Scientist: The target is a DUF3168 domain-containing protein, with this sequence: MTAEWEAFKARLGGHLVTANKVFPIVRKDGTGTVRTNYIVAKSAPPDRLDDGRAAGYQVPDSDKRFTFDVRIITTAADGLDIWMRAVFTQVLGHRLVVPGRRCTPIELVQNVEEGDGYDRAADLYYRDLSFRFWSRRGETP

The starting antibody Fv, numbered sequentially along each chain, is: VH: QVQLQESGPGLVKPSQTLSLTCSFSGFSLSTEGVFVGWIRQPSGKGLEWLAYIDDEDDRIYNPSLKSRLTISKDTSKNQVSLKITSVTAADTAVYFCARSYDEYPDYWGQGTLVTVSS VL: DIQMTQSTSSLSASVGDRVTITCRASQRIENHLAWYQQKPGKAVKLLIYYANKLESGVPSRFSGSGSGTDYTLTISSLQQEDFATYFCQQYDRVPLTFGQGTKLEIK

Modelled complex:
């Protein structure tokens, strides 16, 4: 797991709405998918290096681009907007504080309409978002 | 009309458990995104957020006090309760009940004074 | 934790004065800031949210401004009912934290 992911995860769960509700996988119990409001997000390796090629896992000194996928899950459709606002408050436009790195403001990847859905089997609504930033060599700003 | 009313013991001896109850009207704890909880103000000092409980029974505590706090709710009575264990003189304060709709406290009670004294 | 600082603890003013109260956050809070009015024995009242948006039912003489770490509450023409303690509060991150308050007193 990268320091950039740990910082992103900490921001993502920093709101009243999102506190203690960020999980790496869909929540299940003995009866199937848990019907509650929460977020699914997990670490990912950087997807670009400073030369414009896709990043390898073990290039510690490079400028790196990260893309983190976030799924908002709610029990009611109108909960998606409440939860998206909380997620945006925590990550959108913010710079992560990562020792030894200089992070750019987090941006939303444009594909919002493709991200909404309804899981009929679980009776849950979801919204998929992707967030992107660069982690550059240098001091945290 | 949203209203919140605190009730508490007034006086508590050191090392005992302080128990507070908030009774409210004009909204339901079942409303999505609603938090109800507690903020305190020691005499001549600033406000300190203590705890919230939400519509899904998730509890959020101020980390500096978490080991001593327990928040609970009774949805059928429109009540939220707070317990603070092992109280000292530092816990003497006015205790406010407050509601948030997913972001900031928008409605507060009038507050109830609790004094911790021998 | 984000520390909120109101550098002025007490301020004297007269009815009709323009009053400015300041608030500073220890890190950027991106306008996730509320202002409150507190009078003894009364429920605390929300005035401003999102740094500059007026809560319903609050008189238009109240306004908020600022960005980043520095924020201001302004009362454009002070009324007798405005003598109270005012405090800011950030909701960018848990734990929610408050300024120490600025008491507005009659000169």
């Amino acid at each position: 797991m990268t320091a950039e992911w740990e910082a992103f995860k900490a921001r993502l769960g920093g709101h009243l709405v999102t506190a203690n509700k960020v999980f790496p996988i869909v929540r299940k119990d003995g009866t199937g998918t848990v019907r509650t409001n929460y977020i699914v997000a997990k670490s990912a390796p950087p997807d670009r290096l400073d030369d414009g090629r896709a990043a390898g896992y073990q290039v510690p000194d490079s400028d790196k681009r990260f893309t983190f996928d976030v799924r908002i899950i709610t029990t009611a459709a109108d909960g998606l907007d409440i939860w998206m606002r909380a997620v945006f408050t925590q990550v959108l436009g913010h710079r992560l504080v990562v020792p030894g790195r200089r992070c750019t403001p987090i941006e939303l990847v444009q594909n919002v309409e493709e991200g909404d859905g309804y899981d009929r089997a679980a009776d849950l609504y979801y919204r998929d978002l992707s967030f992107r930033f660069w982690s550059r060599r240098g001091e945290t700003p | 009309q949203v209203q919140l009313q605190e009730s508490g013991p007034g006086l508590v001896k050191p090392s005992q458990t302080l128990s507070l109850t908030c009774s409210f009207s004009g909204f339901s704890l079942s409303t999505e995104g609603v938090f109800v909880g507690w903020i305190r103000q020691p005499s001549g000092k600033g406000l300190e957020w203590l705890a919230y409980i939400d519509d899904e029974d998730d509890r959020i505590y101020n980390p500096s006090l978490k080991s001593r706090l327990t928040i609970s709710k009774d949805t059928s009575k429109n009540q939220v309760s707070l317990k603070i264990t092992s109280v000292t003189a530092a816990d003497t304060a006015v205790y406010f009940c407050a509601r948030s709709y997913d972001e900031y406290p928008d409605y507060w009670g009038q507050g109830t004074l609790v004094t911790v004294s021998s | 934790d984000i520390q909120m600082t109101q550098s002025t603890s007490s301020l004297s003013a007269s009815v009709g004065d323009r009053v400015t109260i300041t608030c500073r956050a220890s890190q950027r809070i991106e306008n996730h800031l509320a202002w409150y009015q507190q009078k003894p024995g009364k429920a605390v009242k929300l005035l401003i949210y999102y740094a500059n948006k007026l809560e319903s039912g609050v008189p238009s003489r109240f306004s908020g401004s600022g960005s980043g770490t520095d924020y201001t509450l302004t009362i454009s023409s002070l009324q007798q009912e405005d003598f109270a303690t005012y405090f800011c509060q950030q909701y960018d991150r848990v734990p929610l934290t408050f300024g120490q308050g600025t008491k507005l007193e009659i000169k």

Colleague: All the structures and binding outcomes here come from a structure prediction model, and none is measured in an assay.

Scientist: What happens when light leucine 96 is mutated to lysine?

Colleague: Predicted binding is weaker than in the starting design, which remains the running best. Light Leu96, in CDR-L3, rests against target Leu16. The lysine design has no reliable pose, so its contacts are unknown, but a charged amine is probably a poor partner for that hydrophobic side chain.

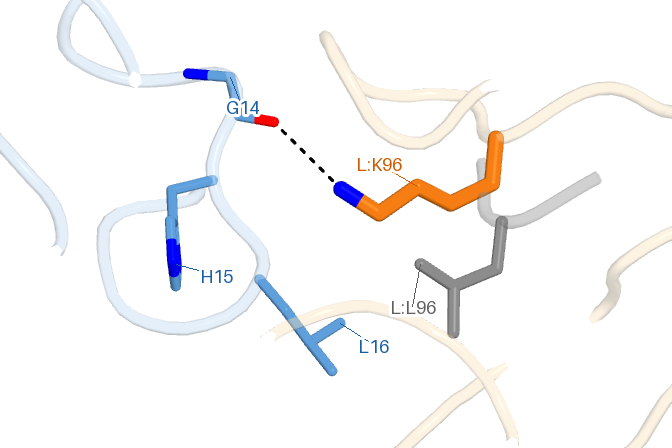
Light leucine 96 to lysine, with the old side chain in gray, the new one in orange, and target Gly14, His15 and Leu16 in blue. Each close-up shows one of several predicted models, with close polar atoms joined by dashes; the text goes by what most predictions agree on, which may be fewer bonds.

Scientist: And heavy aspartate 102 to valine?

Colleague: That mutation is predicted to strengthen binding greatly, and the design becomes the running best. In CDR-H3, heavy Asp102 touches target Ile82 and forms a salt bridge with target Arg85. Valine lies against target Val17 instead, while light Val94 gains packing against target Gly14. I infer that a nonpolar group suits this hydrophobic patch better than a carboxylate, whose salt bridge may not repay the cost of shedding water.

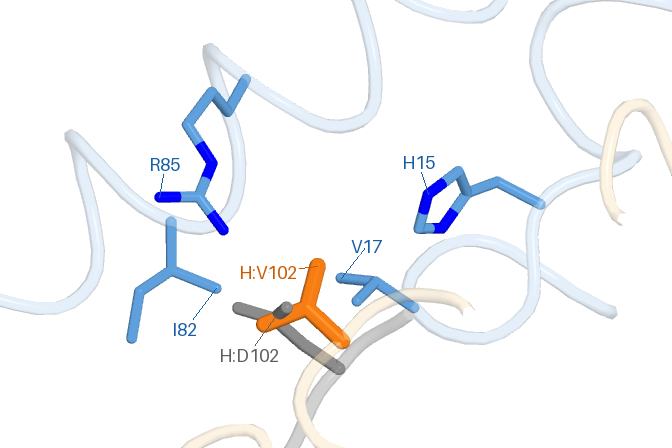
Heavy aspartate 102 to valine, shown with target His15, Val17, Ile82 and Arg85.

Scientist: With that carried forward, what does light valine 94 to arginine do?

Colleague: The design is far inferior by the score, so valine stays. Light Val94, in CDR-L3, makes a backbone-to-backbone hydrogen bond with target Gly14 and nestles against target Gly14 and Leu16. The arginine design cannot be placed with confidence. Its long, charged side chain may simply not fit where the two backbones come so close.

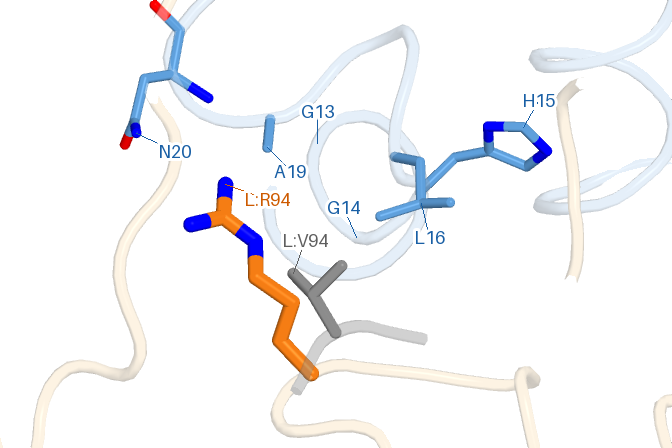
Light valine 94 to arginine, overlaid on the earlier design's pose, with target Gly13, Gly14, His15, Leu16, Ala19 and Asn20.

Scientist: How does heavy phenylalanine 35 to valine compare?

Colleague: It is predicted to weaken binding and is not kept. The ring of heavy Phe35, in CDR-H1, spans target Leu16 and Val17, whereas valine reaches only the leucine. Target Arg85 gains a contact with heavy Val102 and a salt bridge with heavy Glu103, but these apparently do not make up for the reduced hydrophobic coverage.

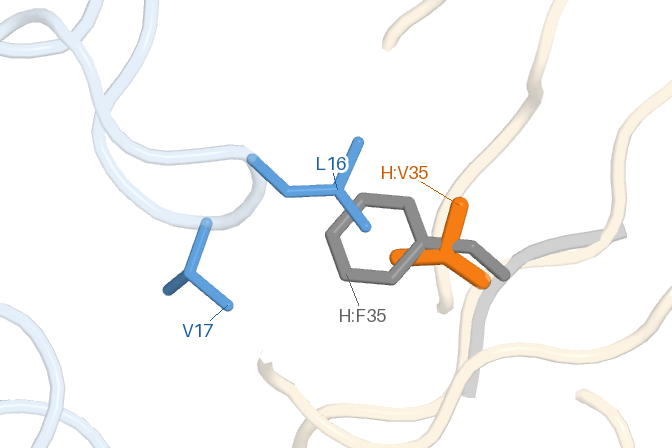
Heavy phenylalanine 35 to valine, beside target Leu16 and Val17.

Scientist: What about heavy tyrosine 101 to tryptophan?

Colleague: Predicted binding is about the same, and the running best keeps tyrosine. Heavy Tyr101, in CDR-H3, only grazes target Ile82 and Arg85, and the larger tryptophan settles against both. Heavy Glu32 also picks up target Gly79, while light Val94 loses its packing against target Gly14. The gains and the loss may cancel, so fuller contact at one position need not improve the whole interface.

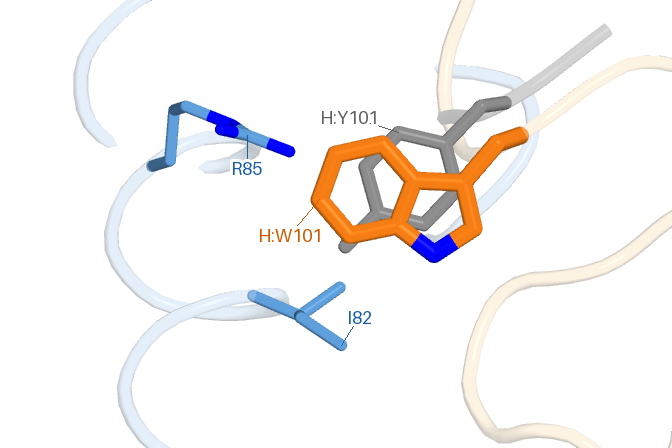
Heavy tyrosine 101 to tryptophan, with target Ile82 and Arg85.

Scientist: What comes of heavy glutamate 103 to glycine?

Colleague: This design is inferior by the score, and glutamate is retained. Heavy Glu103, also in CDR-H3, lightly brushes target His15, Leu16 and Thr89, while glycine has only a faint contact with target Leu16. Elsewhere, heavy Glu56 gains packing against target Thr36, and light Val94 loses packing against target Gly14. These small shifts explain little. The glutamate may help through its charge or by supporting the loop's shape.

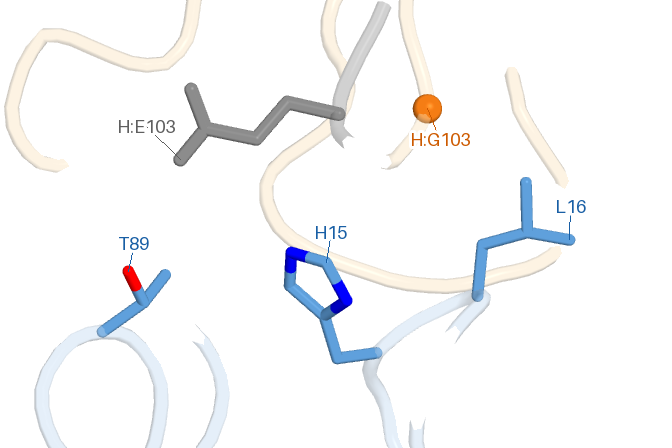
Heavy glutamate 103 to glycine, with target His15, Leu16 and Thr89.

Scientist: And heavy phenylalanine 35 to isoleucine?

Colleague: Predicted binding is weaker, so phenylalanine stays. Like valine, isoleucine keeps target Leu16 but misses target Val17, and here heavy Glu32 also loses contact with target Ile82. Both replacements are hydrophobic, which suggests that this position also needs the reach or flat shape of the ring.

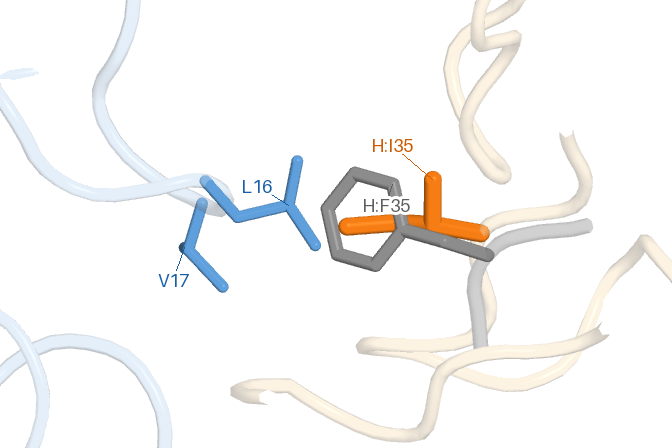
Heavy phenylalanine 35 to isoleucine, beside target Leu16 and Val17.

Scientist: What is the effect of heavy glycine 33 to leucine?

Colleague: The design is superior by the score and takes over as the running best. Heavy Gly33, in CDR-H1, has no consistent contact with the target, but leucine reaches target Val17 and Ile82. Target Asn20 gains hydrogen bonds to heavy Asp58 and the backbone of heavy Arg59. Heavy Glu32 switches its hydrogen bond from target Asn37 to target Thr75 and leaves target Ile82, while heavy Phe35 leaves target Val17. Leucine seems to cover the hydrophobic patch better than its neighbours do, though the new hydrogen bonds may also contribute.

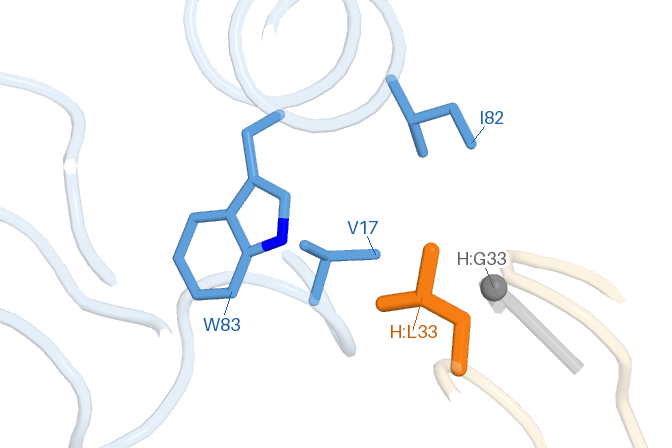
Heavy glycine 33 to leucine, with target Val17, Ile82 and Trp83.

Scientist: On that design, how does light arginine 93 to lysine fare?

Colleague: Predicted binding is much weaker, and the mutation is dropped. Light Arg93, in CDR-L3, lies against target Arg11 despite their like charges, and hydrogen bonds to target Gln90. Lysine loses both contacts and touches target Gly14 instead. Positive charge alone is evidently not enough. Arginine's flat guanidinium group can stack on another arginine while donating hydrogen bonds, which may be what matters here.

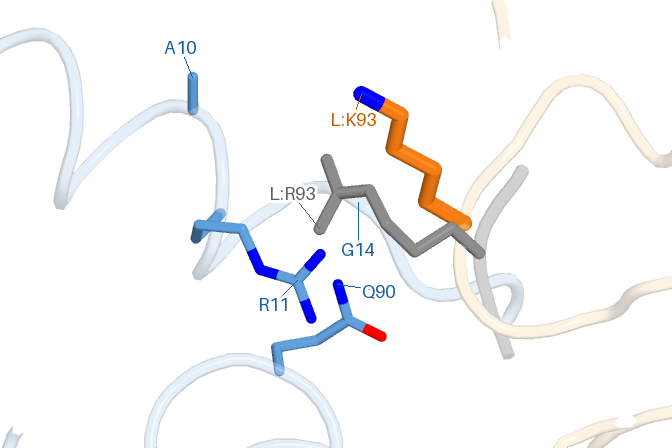
Light arginine 93 to lysine, with target Ala10, Arg11, Gly14 and Gln90.

Scientist: And the opposite charge, light arginine 93 to aspartate?

Colleague: It too is predicted to weaken binding greatly, so arginine remains. Aspartate only skims target Arg11, Gly14 and Gln90. Light Asp92 gains a salt bridge with target Arg11, heavy Val102 gains packing against target Val17, and heavy Glu32 moves its hydrogen bond from target Thr75 back to target Asn37. Since replacements of either charge fare poorly, arginine's shape and hydrogen bonding are the likelier source of its value.

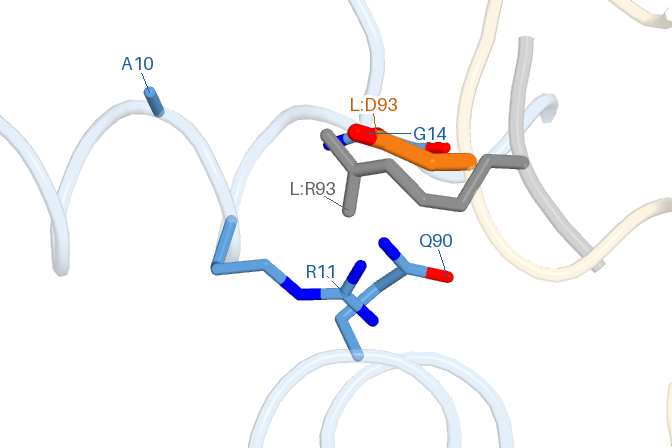
Light arginine 93 to aspartate, with target Ala10, Arg11, Gly14 and Gln90.

Scientist: What does heavy isoleucine 60 to valine do?

Colleague: By the score, that design is far inferior, and isoleucine is kept. Heavy Ile60, in CDR-H2, bridges target Leu16 and Ala19, while valine, one carbon smaller, holds only the alanine. Heavy Asp58 trades its hydrogen bond to target Asn20 for a salt bridge with target Lys21, and heavy Glu32 loses its bond to target Thr75. Losing target Leu16 plausibly loosens the fit across this region.

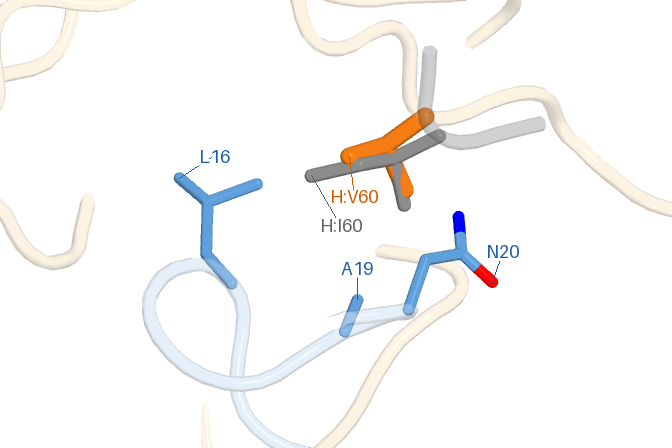
Heavy isoleucine 60 to valine, with target Leu16, Ala19 and Asn20.

Scientist: How about heavy glutamate 32 to serine?

Colleague: Predicted binding is stronger, making this the running best. Heavy Glu32, in CDR-H1, hydrogen bonds to target Thr75, whereas serine just brushes target Asn37. Heavy Glu56 now rests against target Thr36 instead of hydrogen bonding to it. The contacts do not explain the gain, although a small neutral residue may be easier to accommodate here than a charged one.

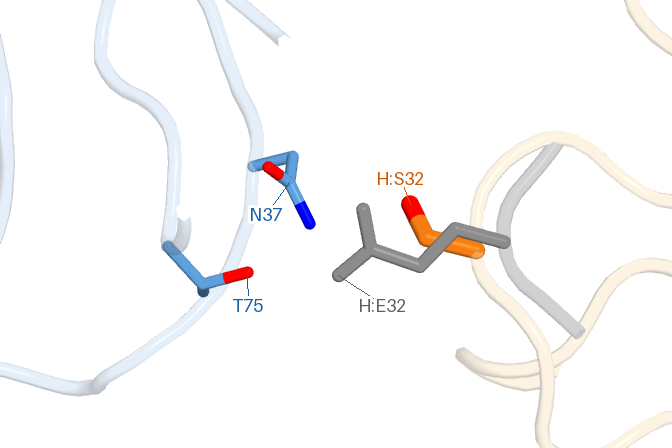
Heavy glutamate 32 to serine, with target Asn37 and Thr75.

Scientist: With serine in place, what follows from heavy glutamate 103 to methionine?

Colleague: Binding is predicted to weaken sharply, so the running best is unchanged. Heavy Glu103 has only a marginal contact with target Leu16, and the methionine design gives no trustworthy pose to compare. Both glycine and methionine remove the carboxylate, hinting at a role for it that direct contacts do not reveal.

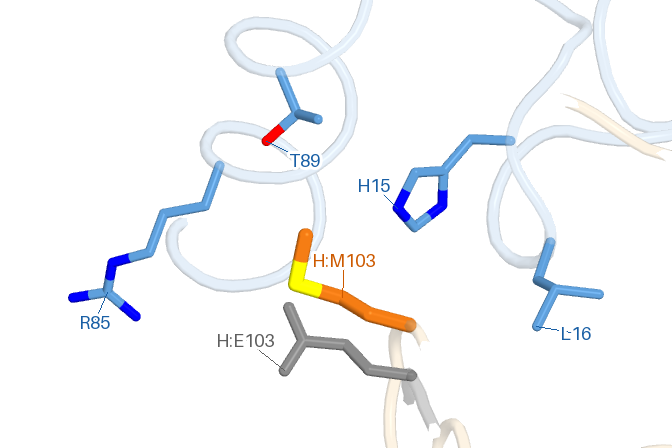
Heavy glutamate 103 to methionine, with target His15, Leu16, Arg85 and Thr89.

Scientist: And light aspartate 92 to tyrosine?

Colleague: The two designs are about level by the score, and aspartate stays. Light Asp92, in CDR-L3, hydrogen bonds through its backbone to target Gln90. Tyrosine keeps that bond, leans on target Thr89, and adds hydrogen bonds to target Arg11 and the backbone of target Thr89. These additions bring no clear benefit, so the shared backbone bond may matter more than the side chain.

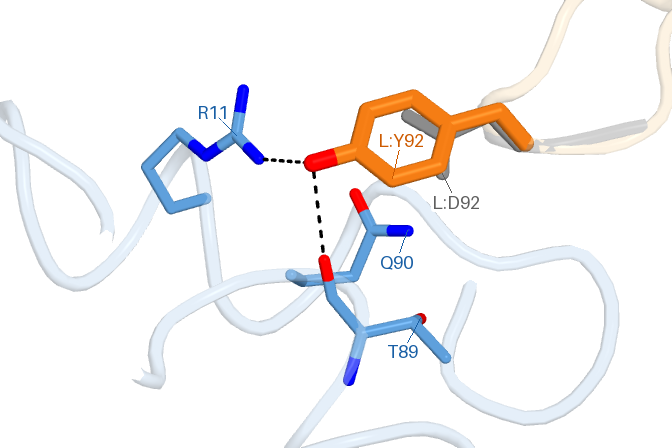
Light aspartate 92 to tyrosine, with target Arg11, Thr89 and Gln90.

Scientist: Which design is best overall?

Colleague: The one combining heavy aspartate 102 to valine, heavy glycine 33 to leucine and heavy glutamate 32 to serine. Its predicted binding is much stronger than the starting design's, and its interface is modelled with confidence. Its sequence is: VH: QVQLQESGPGLVKPSQTLSLTCSFSGFSLSTSLVFVGWIRQPSGKGLEWLAYIDDEDDRIYNPSLKSRLTISKDTSKNQVSLKITSVTAADTAVYFCARSYVEYPDYWGQGTLVTVSS VL: DIQMTQSTSSLSASVGDRVTITCRASQRIENHLAWYQQKPGKAVKLLIYYANKLESGVPSRFSGSGSGTDYTLTISSLQQEDFATYFCQQYDRVPLTFGQGTKLEIK

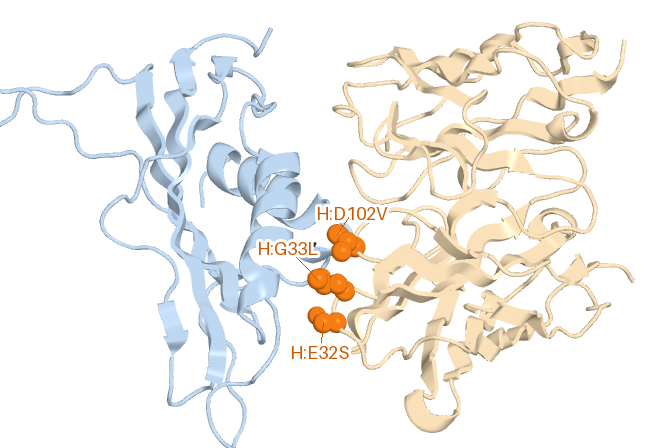
The whole final complex, with the target in pale blue, the binder in pale orange, and the side chains that differ from the start as orange spheres.

Scientist: What does this target want from a binder?

Colleague: The predictions favor a closely fitted hydrophobic centre. Heavy Phe35, Tyr52 and Ile60 and light Val94 and Leu96 surround target Leu16, while nonpolar heavy Leu33 and Val102 cover target Val17 and Ile82.

Polar contacts border that centre. Acidic heavy Asp54 and Glu56 pair with target Lys21, and heavy Asp58 and the heavy Arg59 backbone bond to target Asn20, though no mutation tests those positions. The predictions also favor arginine at light 93, against target Arg11 and Gln90, a small neutral serine at heavy 32, and glutamate at heavy 103.

They disfavor long, positively charged side chains at light 94 and 96, aspartate at heavy 102, and smaller hydrophobic residues at heavy 35 and 60. Larger aromatic residues at heavy 101 and light 92 are tolerated, but leave predicted binding about where it is.